Biochemist: The target is a DUF3343 domain-containing protein from Clostridia: MNEMYIISFNSTHQAIKCDKLFGKNEMDYTVLPTPREITQSCGMSIAFAIEDIDNIKEIINQNQIEYKGIYKIYKQDGKKQVEEIN

The starting nanobody, numbered sequentially, is: QVQLVESGGGLVQAGGSLRLSCAASGRTDGILFMGWFRQAPGKEREFVAVVLTANGGTDYAHSVKGRFTISRDNAKNTVYLQMNSLKPEDTAVYYCAVMRLEPTGKNRWYWGQGTQVTVSS

Structural biologist: Every structure and binding verdict here comes from computation, not measurement.

Biochemist: The first step is Val50 to Asp, in the binder's CDR2. Is that positive, negative or null for affinity?

Structural biologist: Strongly negative, by prediction. Val50 rests against the target's Thr12, and with Asp no reliable complex emerges. Burying a charge there is probably costly.

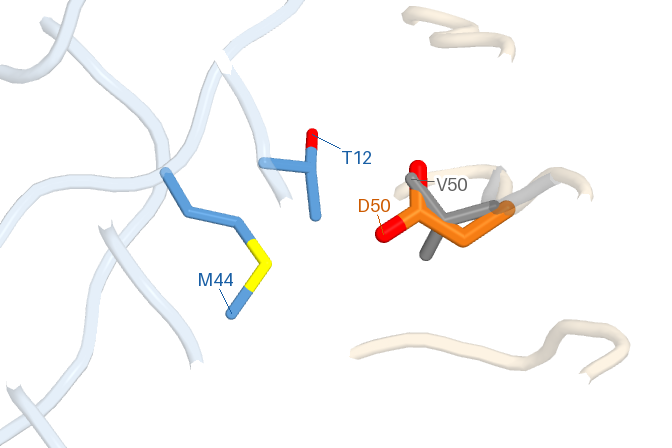
Val50 to Asp, overlaid on the parent's pose near target Thr12 and Met44, with the old side chain gray, the new orange and target residues blue. Here and below, any dashes link polar atoms that lie close in one sampled model; the description keeps to bonds found in a majority of the models.

Biochemist: After Trp109 to Phe, in CDR3, does it bind more or less avidly?

Structural biologist: Far less avidly, the prediction says. Trp109 hydrogen-bonds to the target's Asp19. Phe lacks the indole NH, which may be why its placement becomes uncertain.

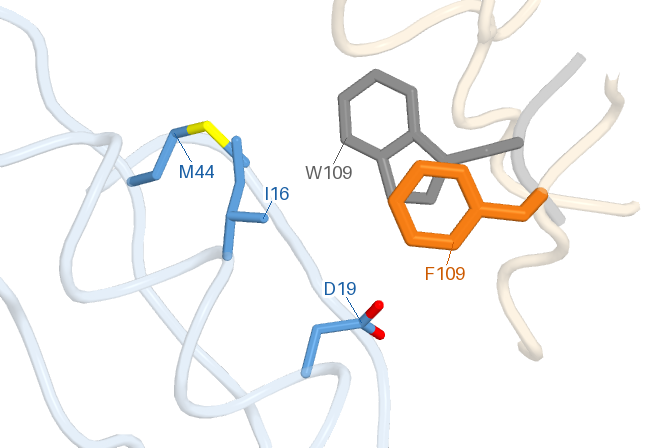
Trp109 to Phe, with target Ile16, Asp19 and Met44.

Biochemist: With Lys106 to Arg and Asn107 to Ala, both in CDR3, is binding tightened or loosened?

Structural biologist: Tightened, as modelled, so this becomes the parent. Lys106's salt bridge to target Asp28 goes, and Arg only grazes the target's Tyr29 and Thr30. Ala107 still touches target Val31, but trades Asn's hydrogen bond to that backbone for a main-chain bond to Thr30. Neither substitution can take the credit alone.

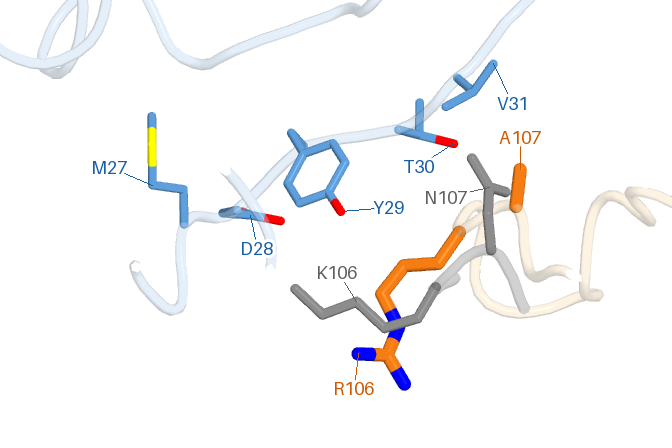
Lys106 to Arg and Asn107 to Ala, with target Asp28 through Val31.

Biochemist: Would a variant with Phe33 to Leu, in CDR1, beat that parent?

Structural biologist: No, it is expected to fall short. Phe33 covers the target's Leu32, Pro33 and Met44, whereas Leu merely brushes Thr12 and Met44 as the binder shifts. In this setting, the smaller side chain seems to leave that patch underfilled.

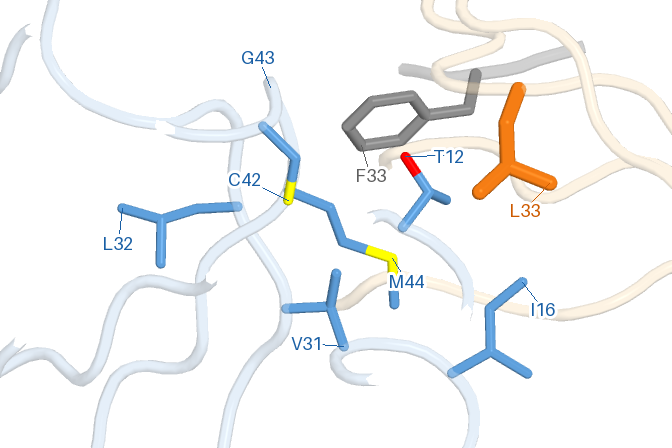
Phe33 to Leu, with target Thr12, Leu32 and Met44.

Biochemist: Would Leu32 to Phe in CDR1, with Thr58 to Gly in CDR2, outcompete the parent?

Structural biologist: It would lose heavily, on the prediction. Phe32 keeps Leu's contact with target Pro33 and adds target Leu32, while Gly58 gives up a glancing touch on target Cys42. The pose moves, pulling the binder's Phe33 and Leu52 off Pro33. Either substitution could be responsible.

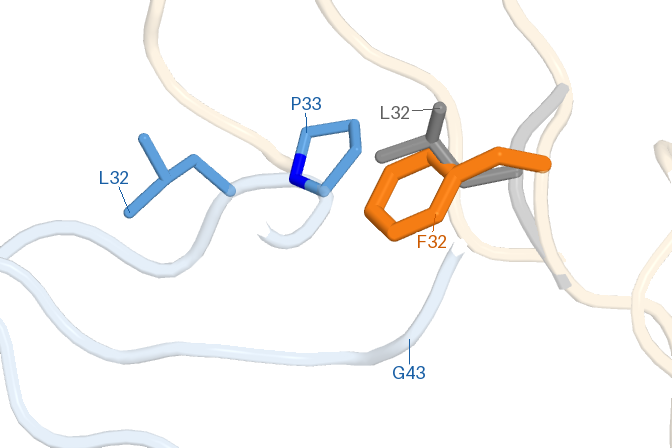
Leu32 to Phe, with the parent overlaid on the new pose beside target Leu32 and Pro33.

Biochemist: How do you rate Phe33 to Leu together with Trp109 to Phe?

Structural biologist: Very negative for predicted affinity. The ring over target Leu32, Pro33 and Met44 goes, as does the donor to Asp19, and no dependable binding mode remains. Each substitution has already hurt separately.

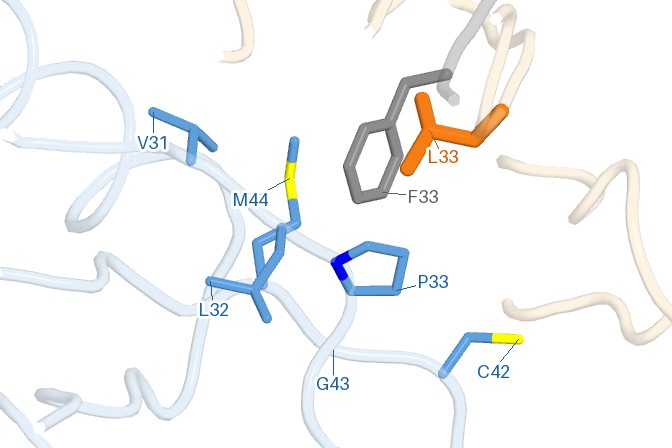
Phe33 to Leu, with target Leu32, Pro33 and Met44.

Biochemist: Does Leu32 to Met with Ala107 to Gly bind more or less avidly?

Structural biologist: Much less avidly, as computed. Met32 still meets target Pro33. Gly107 loses Ala's packing against target Val31 and its bond to Thr30, pairing with Val31's backbone instead, and the binder shifts. Glycine may make CDR3 too flexible, but Met could share the blame.

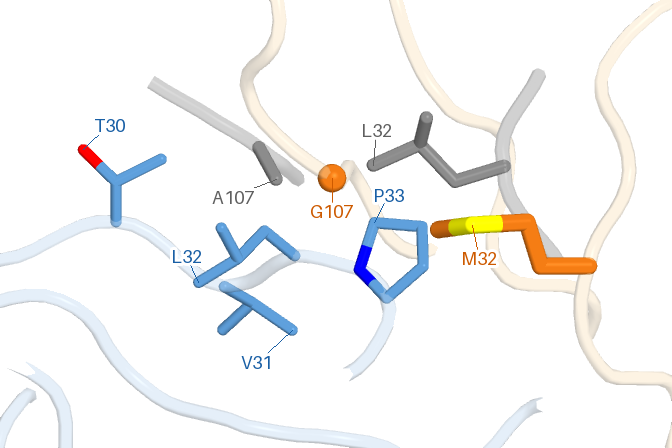
Leu32 to Met and Ala107 to Gly, with target Thr30 through Pro33.

Biochemist: Does Ala54 to Val, in CDR2, tighten or loosen things?

Structural biologist: Neither, in the model, so the parent stays. Neither side chain makes lasting contact with the target.

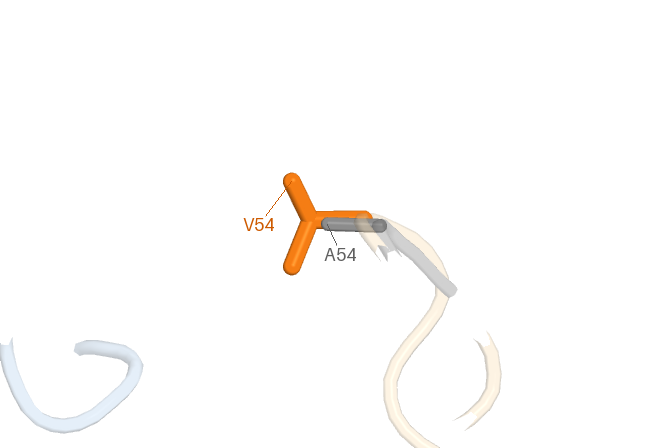
Ala54 to Val, with no target residue near enough to draw.

Biochemist: Would Asp59 to Glu in CDR2, plus Gly105 to Ala in CDR3, beat the parent?

Structural biologist: No, predicted binding is weaker. Asp59 hydrogen-bonds to the side chain and backbone of target Thr12, and the longer Glu also reaches Ser11 and the His13 backbone. But Ala105 loses Gly's main-chain bond to target Thr30 and only skims target Leu32, while the binder's Phe33 and Leu52 slide off Pro33. New hydrogen bonds need not compensate for a displaced pose.

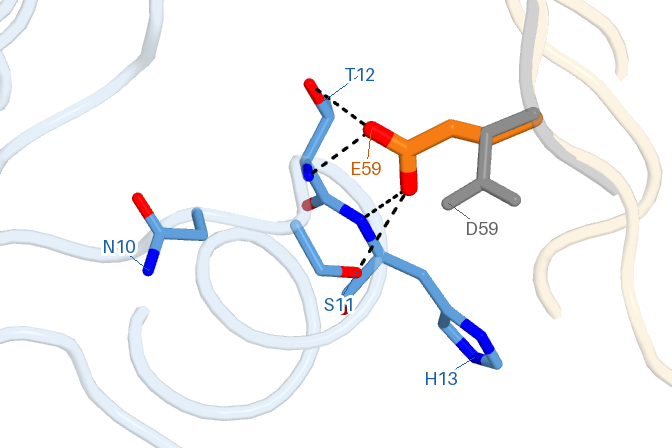
Asp59 to Glu, with the parent overlaid on the new pose beside target Ser11, Thr12 and His13.

Biochemist: Would Ala107 to Val outcompete the parent?

Structural biologist: No, it is predicted to lose badly. Ala107 sits against the target's strand at Thr30 and Val31, and the Val variant cannot be placed with confidence. Since Asn also fits here, branching next to the backbone is a likelier problem than size.

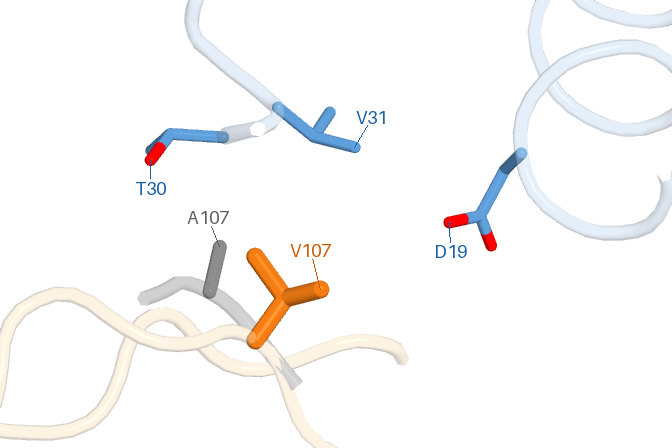
Ala107 to Val, with target Asp19, Thr30 and Val31.

Biochemist: What is your rating for Gly57 to Asn, in CDR2?

Structural biologist: Sharply negative, by computation. Gly57 only brushes target Cys42, yet Asn leaves the complex uncertain. So faint a contact doesn't explain that; perhaps the loop needs glycine's backbone freedom.

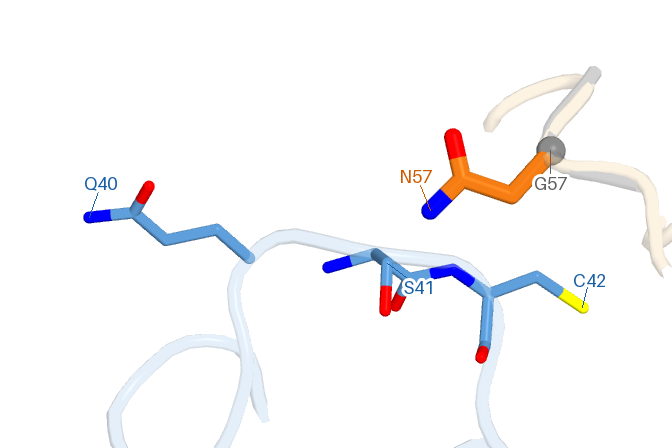
Gly57 to Asn, overlaid on the parent's pose near target Gln40, Ser41 and Cys42.

Biochemist: After Phe33 to Leu and Arg106 to Lys, is binding more or less avid?

Structural biologist: Less avid, by prediction. Leu33 leaves the patch around target Pro33 for Ile16 as the pose shifts. Lys106 replaces Arg's light touch with a salt bridge to target Asp28 and a hydrogen bond to Tyr29's backbone, but these apparently cannot rescue Leu33.

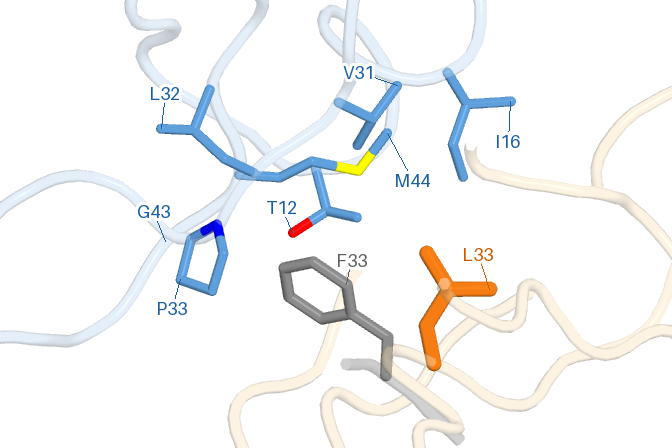
Phe33 to Leu, with target Ile16, Pro33 and Met44.

Biochemist: Is it tightened or loosened by Thr58 to Ser with Ala107 to Val?

Structural biologist: Greatly loosened, as modelled. The parent's contacts here, with target Cys42, Thr30 and Val31, give way to no trustworthy arrangement. Val107 does similar damage alone, so we learn little about Ser58.

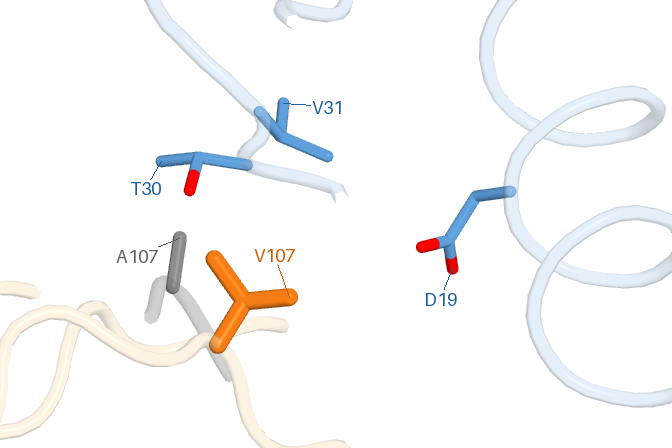
Ala107 to Val, with target Asp19, Thr30 and Val31.

Biochemist: Would Phe33 to Leu with Ala107 to Asn beat the parent?

Structural biologist: Yes, it is predicted to, and it becomes the new parent. Asn107 lies against target Thr30 and Val31 and regains the hydrogen bond to Val31's backbone. Leu33 moves from the Pro33 patch to target Ile16, and in the shifted pose the binder's Leu32 and Leu52 close onto Met44. Leu33 loses alongside Ala107, so its value appears to depend on Asn107, perhaps because Asn anchors this pose.

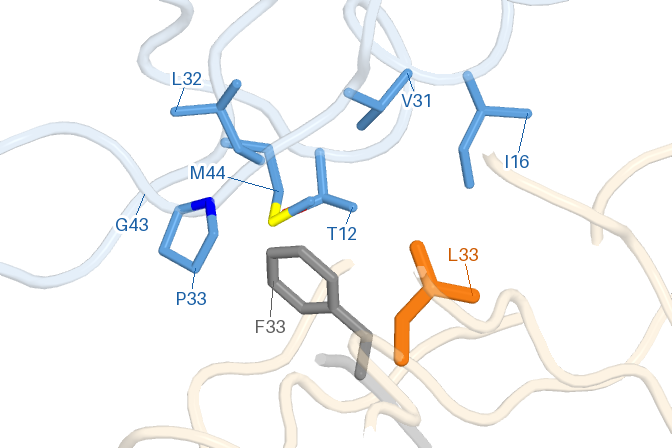
Phe33 to Leu, with target Ile16, Val31, Pro33 and Met44.

Biochemist: Would Leu52 to Ser, in CDR2, outcompete this parent?

Structural biologist: No, it is expected to lose. Leu52 nestles against target Gly43 and Met44, while Ser scarcely reaches Gly43. The binder's Gly105 also loses its bond to target Thr30. A small polar residue probably covers this surface poorly.

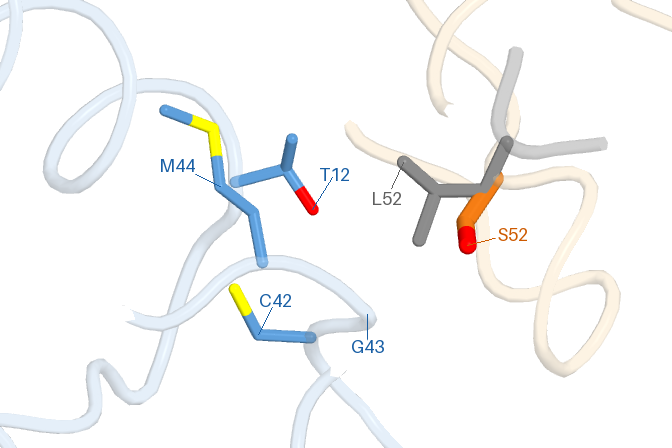
Leu52 to Ser, with target Cys42, Gly43 and Met44.

Biochemist: And how do you rate Leu52 to Ile?

Structural biologist: Positive for predicted affinity, so it is carried forward. Ile keeps the contacts with target Gly43 and Met44, and the binder's Leu33 now also reaches Thr12 and Met44. The different branching plausibly lets this hydrophobic cluster fit more snugly.

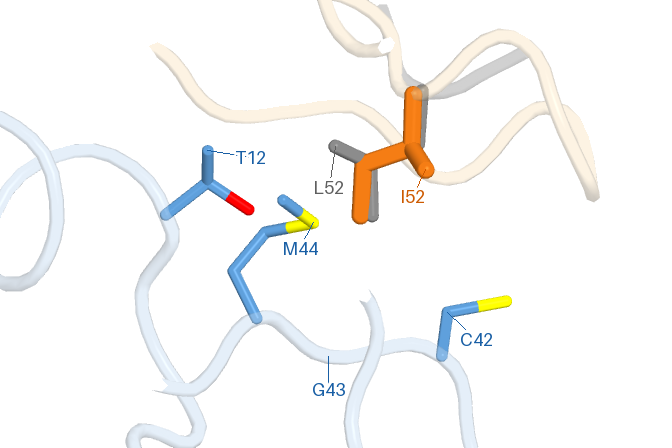
Leu52 to Ile, with target Thr12, Gly43 and Met44.

Biochemist: After Gly105 to Tyr, does it bind more or less avidly?

Structural biologist: Neither; predicted binding is about the same, and Gly stays. Both residues bond to target Thr30 through their main chain, and the ring adds no contact.

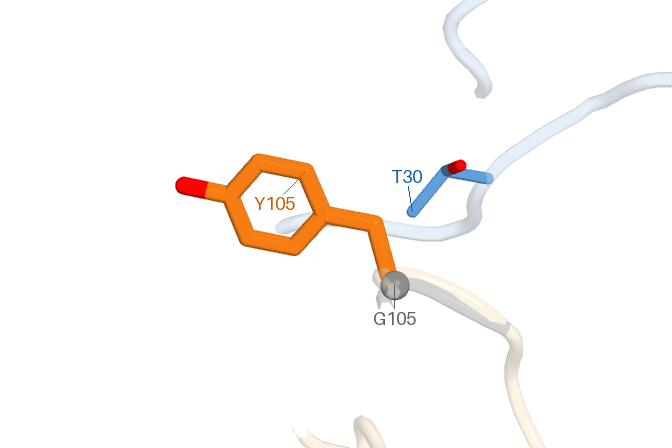
Gly105 to Tyr, with target Thr30.

Biochemist: Which design comes out best overall?

Structural biologist: The one carrying Phe33 to Leu, Leu52 to Ile and Lys106 to Arg, with Asn107 restored. Its modelled interface is confident, and it is predicted to bind far better than the start: QVQLVESGGGLVQAGGSLRLSCAASGRTDGILLMGWFRQAPGKEREFVAVVITANGGTDYAHSVKGRFTISRDNAKNTVYLQMNSLKPEDTAVYYCAVMRLEPTGRNRWYWGQGTQVTVSS

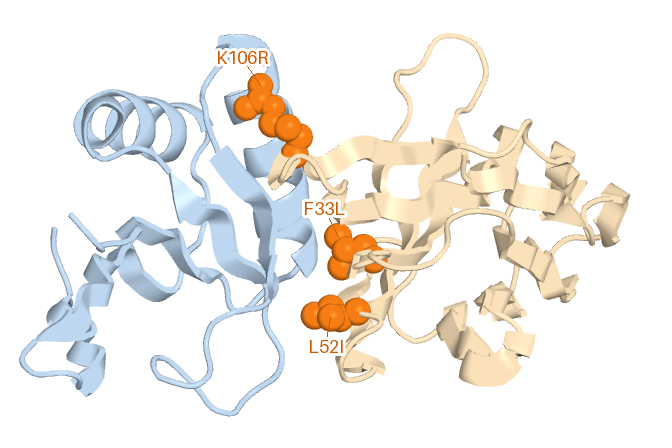
The final complex, with the target pale blue, the binder pale orange and side chains that differ from the start as orange spheres.

Biochemist: So what does this target want from a binder?

Structural biologist: The predictions favor a close-fitting hydrophobic center. The binder's Leu32, Leu33, Phe47, Val50 and Ile52 together cover the target's Thr12, Ile16, Pro33 and Met44, while Met99 lies against Asp19 and Val31. Ile does best of those tried at 52, and Leu33 pays off only alongside Asn107.

Around that center they favor well-placed hydrogen bonds: Asp59 to the start of the target's helix, from Ser11 to His13, Trp109 to Asp19, and Asn107 and the backbone at 105 to the strand at Val31 and Thr30. The salt bridge to target Asp28 looks dispensable, and the binder tolerates Val54 or Tyr105 without gain.

They disfavor Asp at binder position 50, Ser at 52, Asn at 57, Val at 107 and Phe at 109. And because the pose can shift, a substitution that loses on its own may still be worth trying with a different partner.